# Variants of a minibinder against a gamma-glutamylcyclotransferase AIG2-like protein

The target was a gamma-glutamylcyclotransferase AIG2-like domain-containing protein from Bacteria candidate phyla.

Target sequence: MPERKREGDTLLFAYGTLMRGLERHRFLAAGTTLIGRGTVRGRLLSLGRYPGIVDGGDRVTGELYRIDDEELLPAVDREEGYNFLRRRAVVTLTDGRRARAWIYRYRGPRERAAVIPAGDWRNRWR

Starting binder sequence: HILNDRQAKALFRRINRALRQGRPDEAERLLEIVMARAERLEMYAFVVRLVKRRIARQRAEQAAQ

This is the structural model for those sequences.
């Protein structure tokens, strides 16, 4: 059962391979607590084996985590690489609550990227 | 006995608490339990390395005081 959000917490919104069951979720395997599912405003791009979010008005689906290990995000920053920057976003949870969280925004080349119209990486083939 | 993922994550929460409280020896004791008993230890390799670095840093800081 996901735990409730607490005020003052450091939060991360995962919309790509950091999500549960996906390849990079191992970076969040411990030191985090799943709060719930939600959306952010943006545009989800397929970059092949992984997605990237850019500015846009679409709803992008993902998972909100509380970060319990203060060293975790700097370590994940190094794994995400040059084309991703950690930025703030407003997350809308499925119950309607709003939270400010970190998100990894894509800043790399886009000429070969394809928009994922549904904004949902996990279910992109449906 | 073998720790499932829920049990391993609970130990990591206790490890994080010990480090916040300035208790690196307790954090290390708990980490050794995870390393010895976690069902899917490879899944935690990233966070184990992170915790080891935090323990070492905290010990160095405390030794310098």
């Amino acid at each position: 059962m996901p735990e409730r959000k607490r005020e003052g917490d450091t939060l991360l919104f995962a919309y790509g391979t950091l999500m549960r069951g996906l390849e990079r979720h191992r970076f969040l395997a411990a030191g985090t607590t799943l709060i719930g599912r939600g959306t952010v405003r943006g545009r989800l791009l397929s970059l092949g084996r992984y997605p990237g979010i850019v500015d846009g008005g679409d709803r992008v689906t993902g998972e909100l985590y509380r970060i319990d290990d203060e060293e975790l995000l700097p370590a994940v920053d190094r794994e995400e690489g040059y084309n991703f920057l950690r930025r703030r976003a407003v997350v809308t949870l499925t119950d309607g609550r709003r939270a400010r969280a970190w998100i990894y925004r894509y800043r790399g080349p886009r000429e070969r990227a394809a928009v994922i119209p549904a904004g949902d990486w996990r279910n992109r083939w449906r | 006995h073998i720790l499932n993922d829920r049990q391993a994550k609970a130990l990591f929460r206790r490890i994080n608490r010990a480090l916040r409280q300035g208790r690196p020896d307790e954090a290390e004791r708990l980490l050794e339990i995870v390393m010895a008993r976690a069902e899917r230890l490879e899944m935690y390799a990233f966070v184990v390395r992170l915790v080891k670095r935090r323990i070492a840093r905290q010990r160095a800081e405390q030794a310098a005081q």

All structures and binding effects described here were predicted by computation, and none was measured.

## Step 1: R53V

Predicted affinity fell sharply with R53V, in binder helix 3. Arg53 had lain near the like-charged target Arg78, yet removing this apparent repulsion left no reliable binding mode. The contacts did not explain the loss, and the starting design remained the parent.

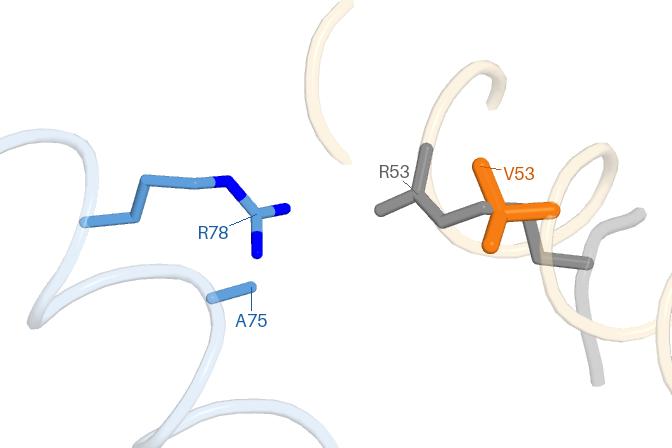
R53V near target Ala75 and Arg78, with the old side chain in gray, the new one in orange and target residues in blue. The close-ups each come from a single predicted structure, whose polar contacts are dashed; the text goes by what most predictions agree on, which may be fewer bonds.

## Step 2: F46P

The helix 3 mutation F46P was strongly disfavored by the calculation. Phe46 had nestled against target Phe27, Leu72, Ala75, Val76 and Glu79, a mostly hydrophobic patch. The variant had no dependable placement, probably because proline both vacated this patch and distorted the helix.

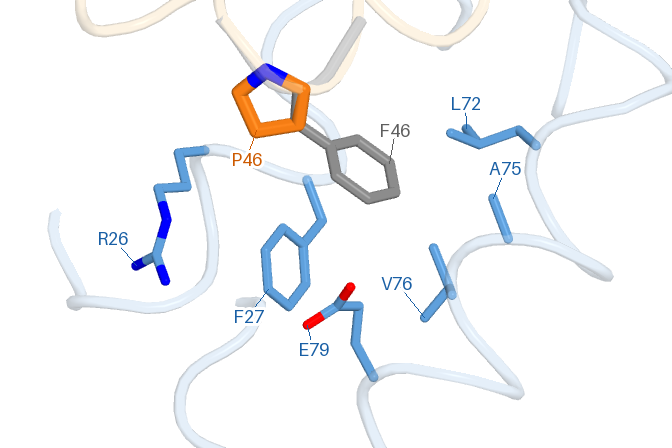
F46P overlaid on the parent pose, with target Phe27, Leu72, Ala75, Val76 and Glu79.

## Step 3: R57N

By the model, R57N made the design much less likely to bind. Arg57, in helix 3, had formed a salt bridge with target Glu71. The shorter, neutral asparagine could not supply that charge pairing, which may explain why no convincing complex emerged.

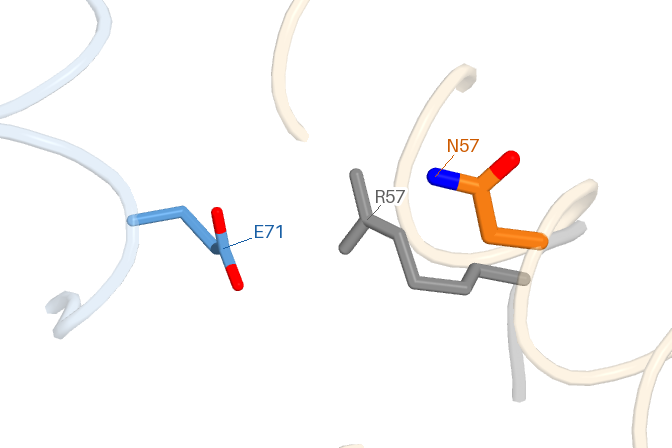
R57N beside target Glu71.

## Step 4: M43E

M43E, in helix 3, was predicted to be severely damaging. Met43 had only grazed target Arg26 and Ala29, and the glutamate variant could not be placed with confidence. Such slight contacts offered no clear reason for the loss.

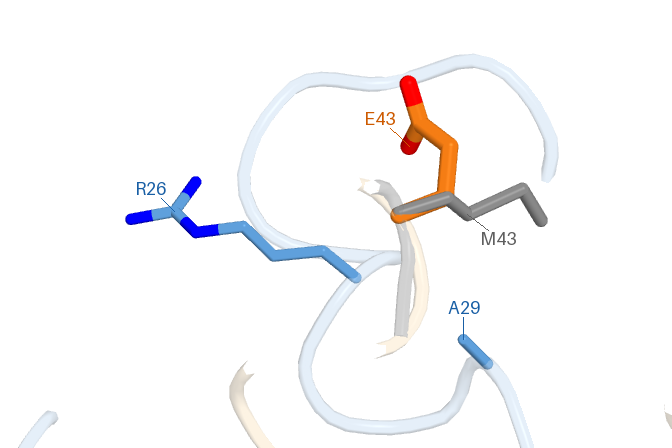
M43E overlaid on the parent pose, with target Arg26 and Ala29.

## Step 5: F46Y

With F46Y, predicted affinity dropped steeply. Tyrosine kept the ring that had met target Phe27, Leu72 and Val76, but the binding mode became uncertain. The patch may have had neither room nor a polar partner for the added hydroxyl.

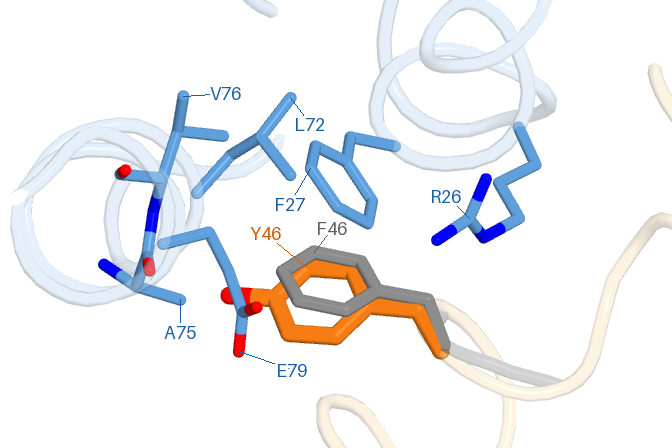
F46Y overlaid on the parent pose, with target Phe27, Leu72, Ala75, Val76 and Glu79.

## Step 6: R53Q

The calculation heavily disfavored R53Q. Glutamine removed the positive charge near target Arg78 and, although better suited to a helix than valine, also gave no trustworthy complex. Arginine's charge or reach may therefore have mattered in a way the parent's contacts did not show.

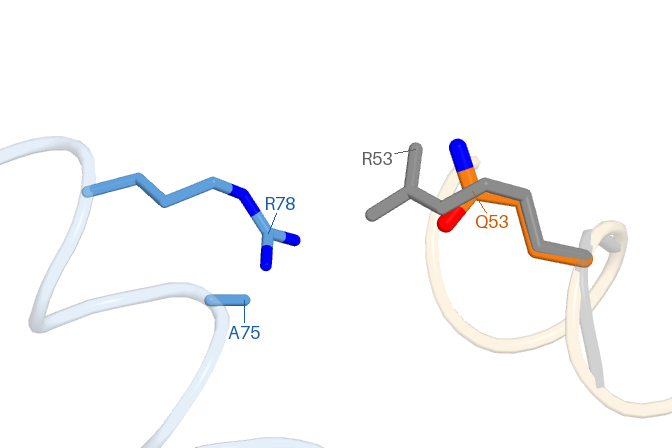
R53Q overlaid on the parent pose, with target Ala75 and Arg78.

## Step 7: R54P

R54P was predicted to be highly damaging. Arg54 had rested against target Asp69 and Glu71, forming a salt bridge with the former. Proline removed the charge and probably disturbed helix 3, and no well-defined complex remained.

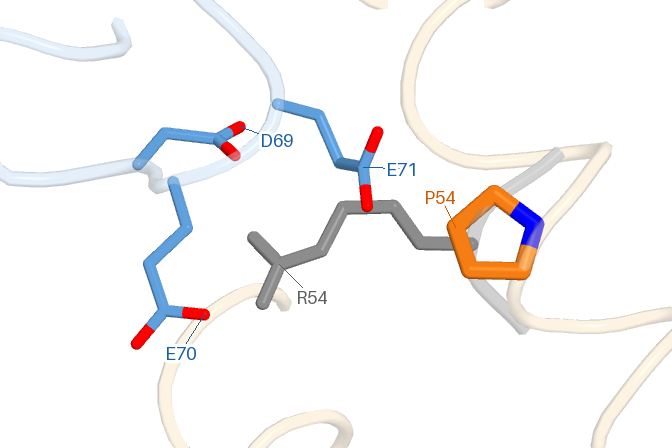
R54P near target Asp69, Glu70 and Glu71.

## Step 8: M43I

M43I was predicted to be tolerated, with essentially no change. Like methionine, isoleucine only brushed target Arg26 and Ala29, consistent with a neutral exchange. The mutation was not carried forward.

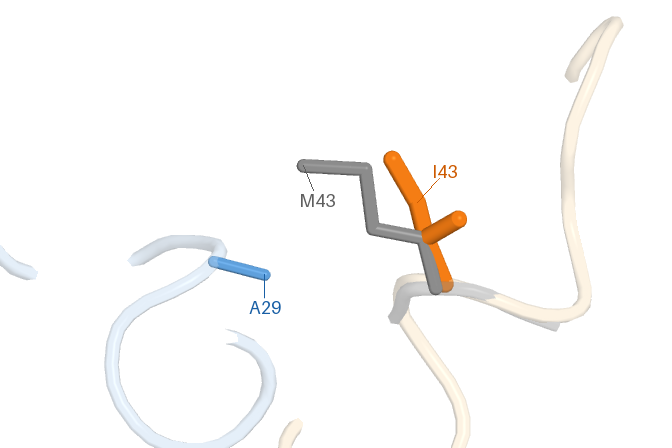
M43I beside target Ala29.

## Step 9: R54Y

The R54Y variant was far less likely to bind, by the model. Tyrosine offered bulk but could not replace the salt bridge to target Asp69, and the binder's placement became unreliable. This acidic stretch of the target seemed to prefer a flexible, positive side chain.

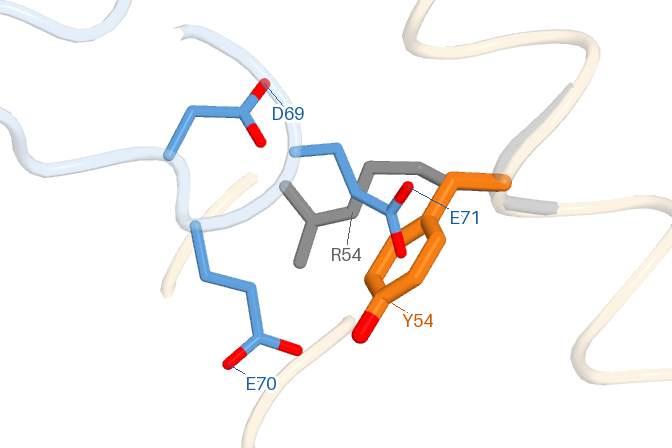
R54Y overlaid on the parent pose, with target Asp69, Glu70 and Glu71.

## Step 10: M43L

M43L caused a large fall in predicted affinity and left no credible binding mode. The marginal contacts of Met43 with target Arg26 and Ala29 did not explain why leucine fared so differently from isoleucine.

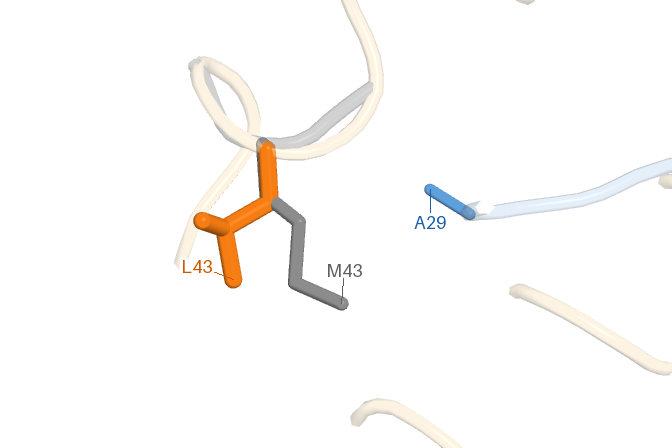
M43L overlaid on the parent pose, with target Ala29.

## Step 11: N16E

N16E, in binder helix 1, was disfavored by the calculation. Asn16 had lain against target Asp69, whereas the variant had no settled position. Repulsion between the new carboxylate and the acidic target loop was a plausible cause.

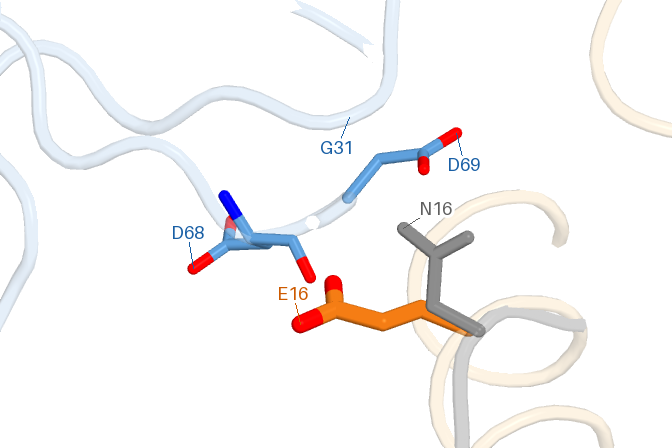
N16E overlaid on the parent pose, with target Gly31, Asp68 and Asp69.

## Step 12: N16D

Predicted affinity fell a long way with N16D, and the complex was again poorly defined. Aspartate is nearly the same shape as asparagine, so the result pointed to negative charge beside target Asp69, more than size, as the problem.

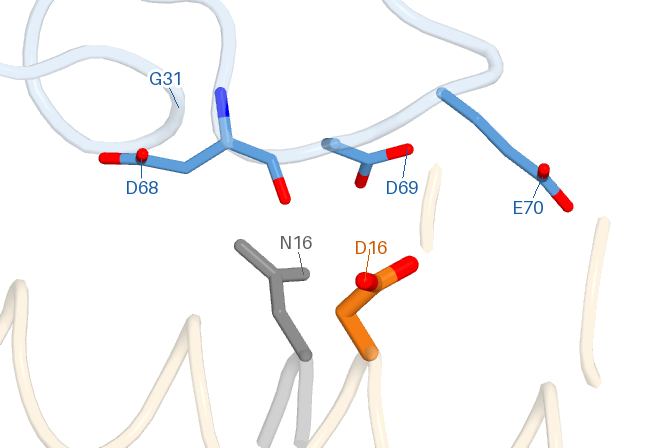
N16D near target Gly31, Asp68, Asp69 and Glu70.

## Step 13: F12L

F12L, in helix 1, was predicted to be advantageous, and the variant became the parent. Phe12 had contacted target Ala30, whereas Leu12 lay against Arg26, Ala29 and Ala30 in a shifted pose. Binder Lys9 gained a hydrogen bond to the backbone of target Leu22, and binder Asn16 reached target Ala30 and Gly31.

In exchange, binder Tyr44 and Val47 lost their respective contacts with target Ala29 and Ala30, and binder Arg54 lost its salt bridge to target Asp69. The smaller leucine may have let helix 1 settle more closely against the target helix bearing Arg26.

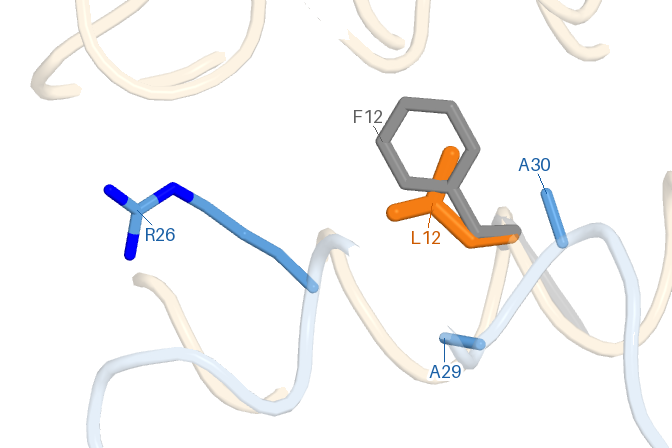
F12L with the old binder overlaid on the new pose, showing target Arg26, Ala29 and Ala30.

## Step 14: R57Y

On the F12L parent, R57Y was strongly disfavored by the calculation. Arg57 had by now formed salt bridges with target Asp69 and Glu71, also leaning on the latter. The tyrosine variant lacked a reliable pose, presumably because a neutral ring could not complement these carboxylates.

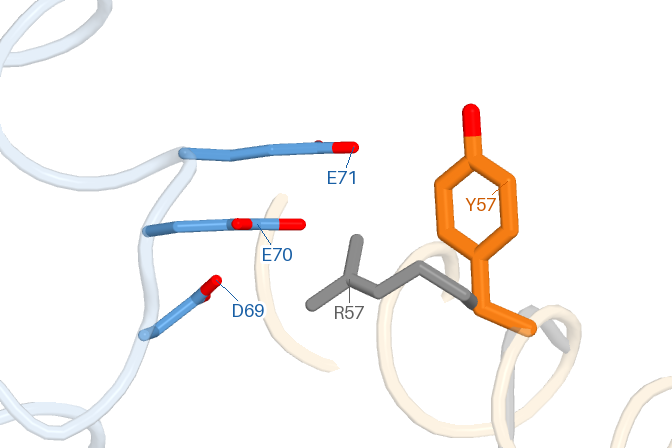
R57Y overlaid on the parent pose, with target Asp69, Glu70 and Glu71.

## Step 15: M43E

Predicted affinity rose when M43E was made on the F12L parent, and the mutation was kept. Here Met43 had lain against target Arg26 and hydrogen-bonded to it through the binder backbone. Glu43 retained the packing and formed a salt bridge instead. Target Arg26 also gained a salt bridge with binder Asp5 and contact with binder Lys9, while binder Arg53 no longer sat close to target Arg78.

The same mutation had been severely damaging in the step 4 prediction. The shift that accompanied F12L had probably placed position 43 where a negative charge could pair with target Arg26.

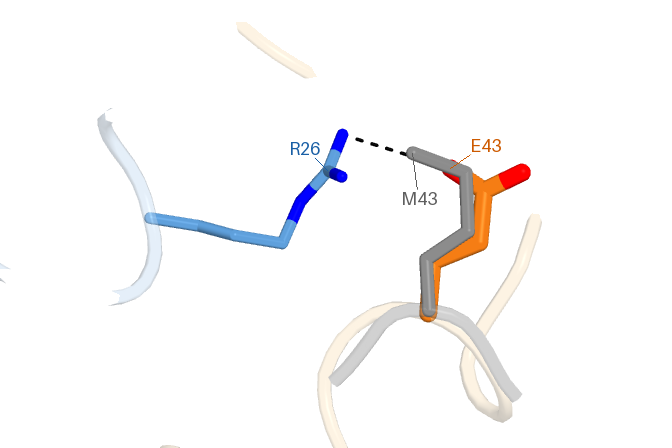
M43E beside target Arg26.

## Step 16: R57F

R57F left the F12L/M43E design much less likely to bind, by the model. Arg57 had made salt bridges with target Asp69, Glu70 and Glu71, and phenylalanine yielded no convincing complex. As with asparagine and tyrosine, loss of the positive charge was the likely cause.

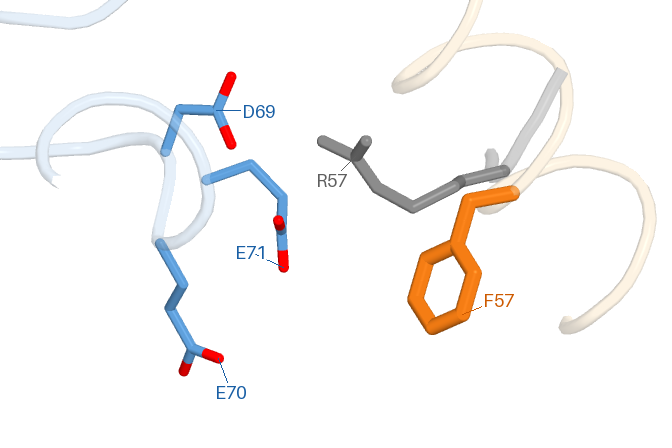
R57F near target Asp69, Glu70 and Glu71.

## Step 17: K9D

K9D, in helix 1, was strongly favored by the calculation and was retained. Lys9 had hydrogen-bonded to the backbone of target Leu22 and lain along His25 and Arg26, whereas Asp9 only skimmed target His25, Arg26 and Ala29. Binder Leu50 also lost contact with target Ala75, as did binder Arg54 with target Asp68.

The contacts alone thus did not explain the gain. Replacing a positive charge with a negative one near target Arg26 may have improved the electrostatic match even without a salt bridge.

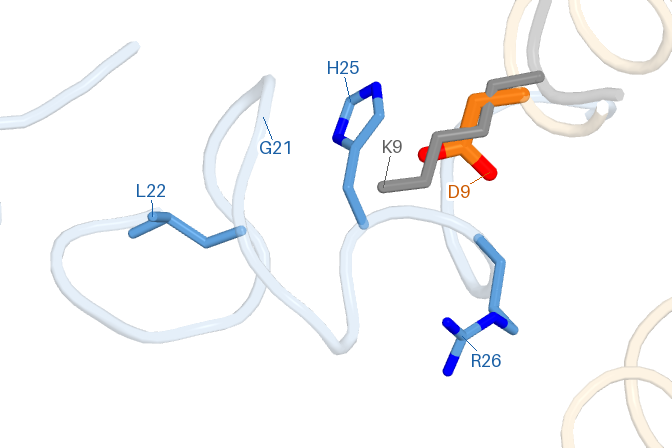
K9D near target Gly21, Leu22, His25 and Arg26.

## K9D/F12L/M43E

The best design of the series carried K9D/F12L/M43E. Its interface was modelled with confidence, and its predicted affinity was far above that of the starting binder.

Final binder sequence: HILNDRQADALLRRINRALRQGRPDEAERLLEIVMARAERLEEYAFVVRLVKRRIARQRAEQAAQ

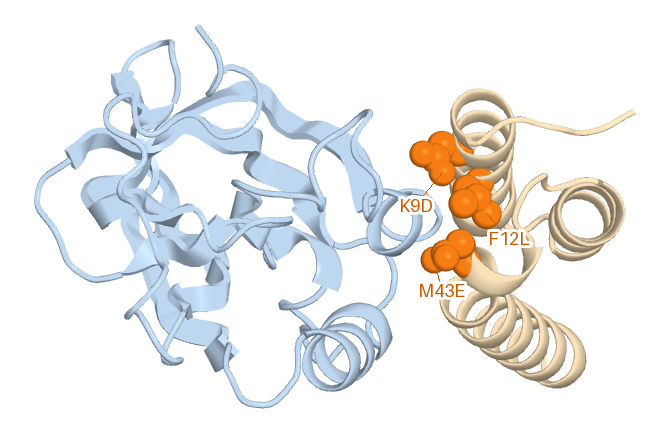
The whole final complex, with the target in pale blue, the binder in pale orange and the K9D/F12L/M43E side chains as orange spheres.

## What the predictions favored against this target

The predictions favored a hydrophobic center between two oppositely charged flanks. At the center, binder Phe46 covered target Phe27, Leu72, Ala75 and Val76, with binder Leu50 alongside. Leucine was preferred to phenylalanine at binder position 12, against target Arg26, Ala29 and Ala30.

Around target Arg26, acidic binder residues were favored: Asp5 and Glu43 formed salt bridges, and aspartate was much preferred to lysine at position 9. Glu43 helped only once Leu12 was present.

Opposite the acidic target stretch from Asp68 to Glu71, the model favored arginine at binder positions 53, 54 and 57. In the final complex, Arg53 paired with target Glu71, Arg57 paired with target Asp69 and Glu71, and Arg54 lay against target Asp69 while hydrogen-bonding to the Ala30 backbone. A neutral amide suited binder position 16, where asparagine hydrogen-bonded to target Asp68 and the Thr32 backbone.

The calculations argued against proline or tyrosine at binder position 46, acidic residues at 16, leucine at 43 in the starting design, and every tested neutral replacement of the arginines at 53, 54 and 57.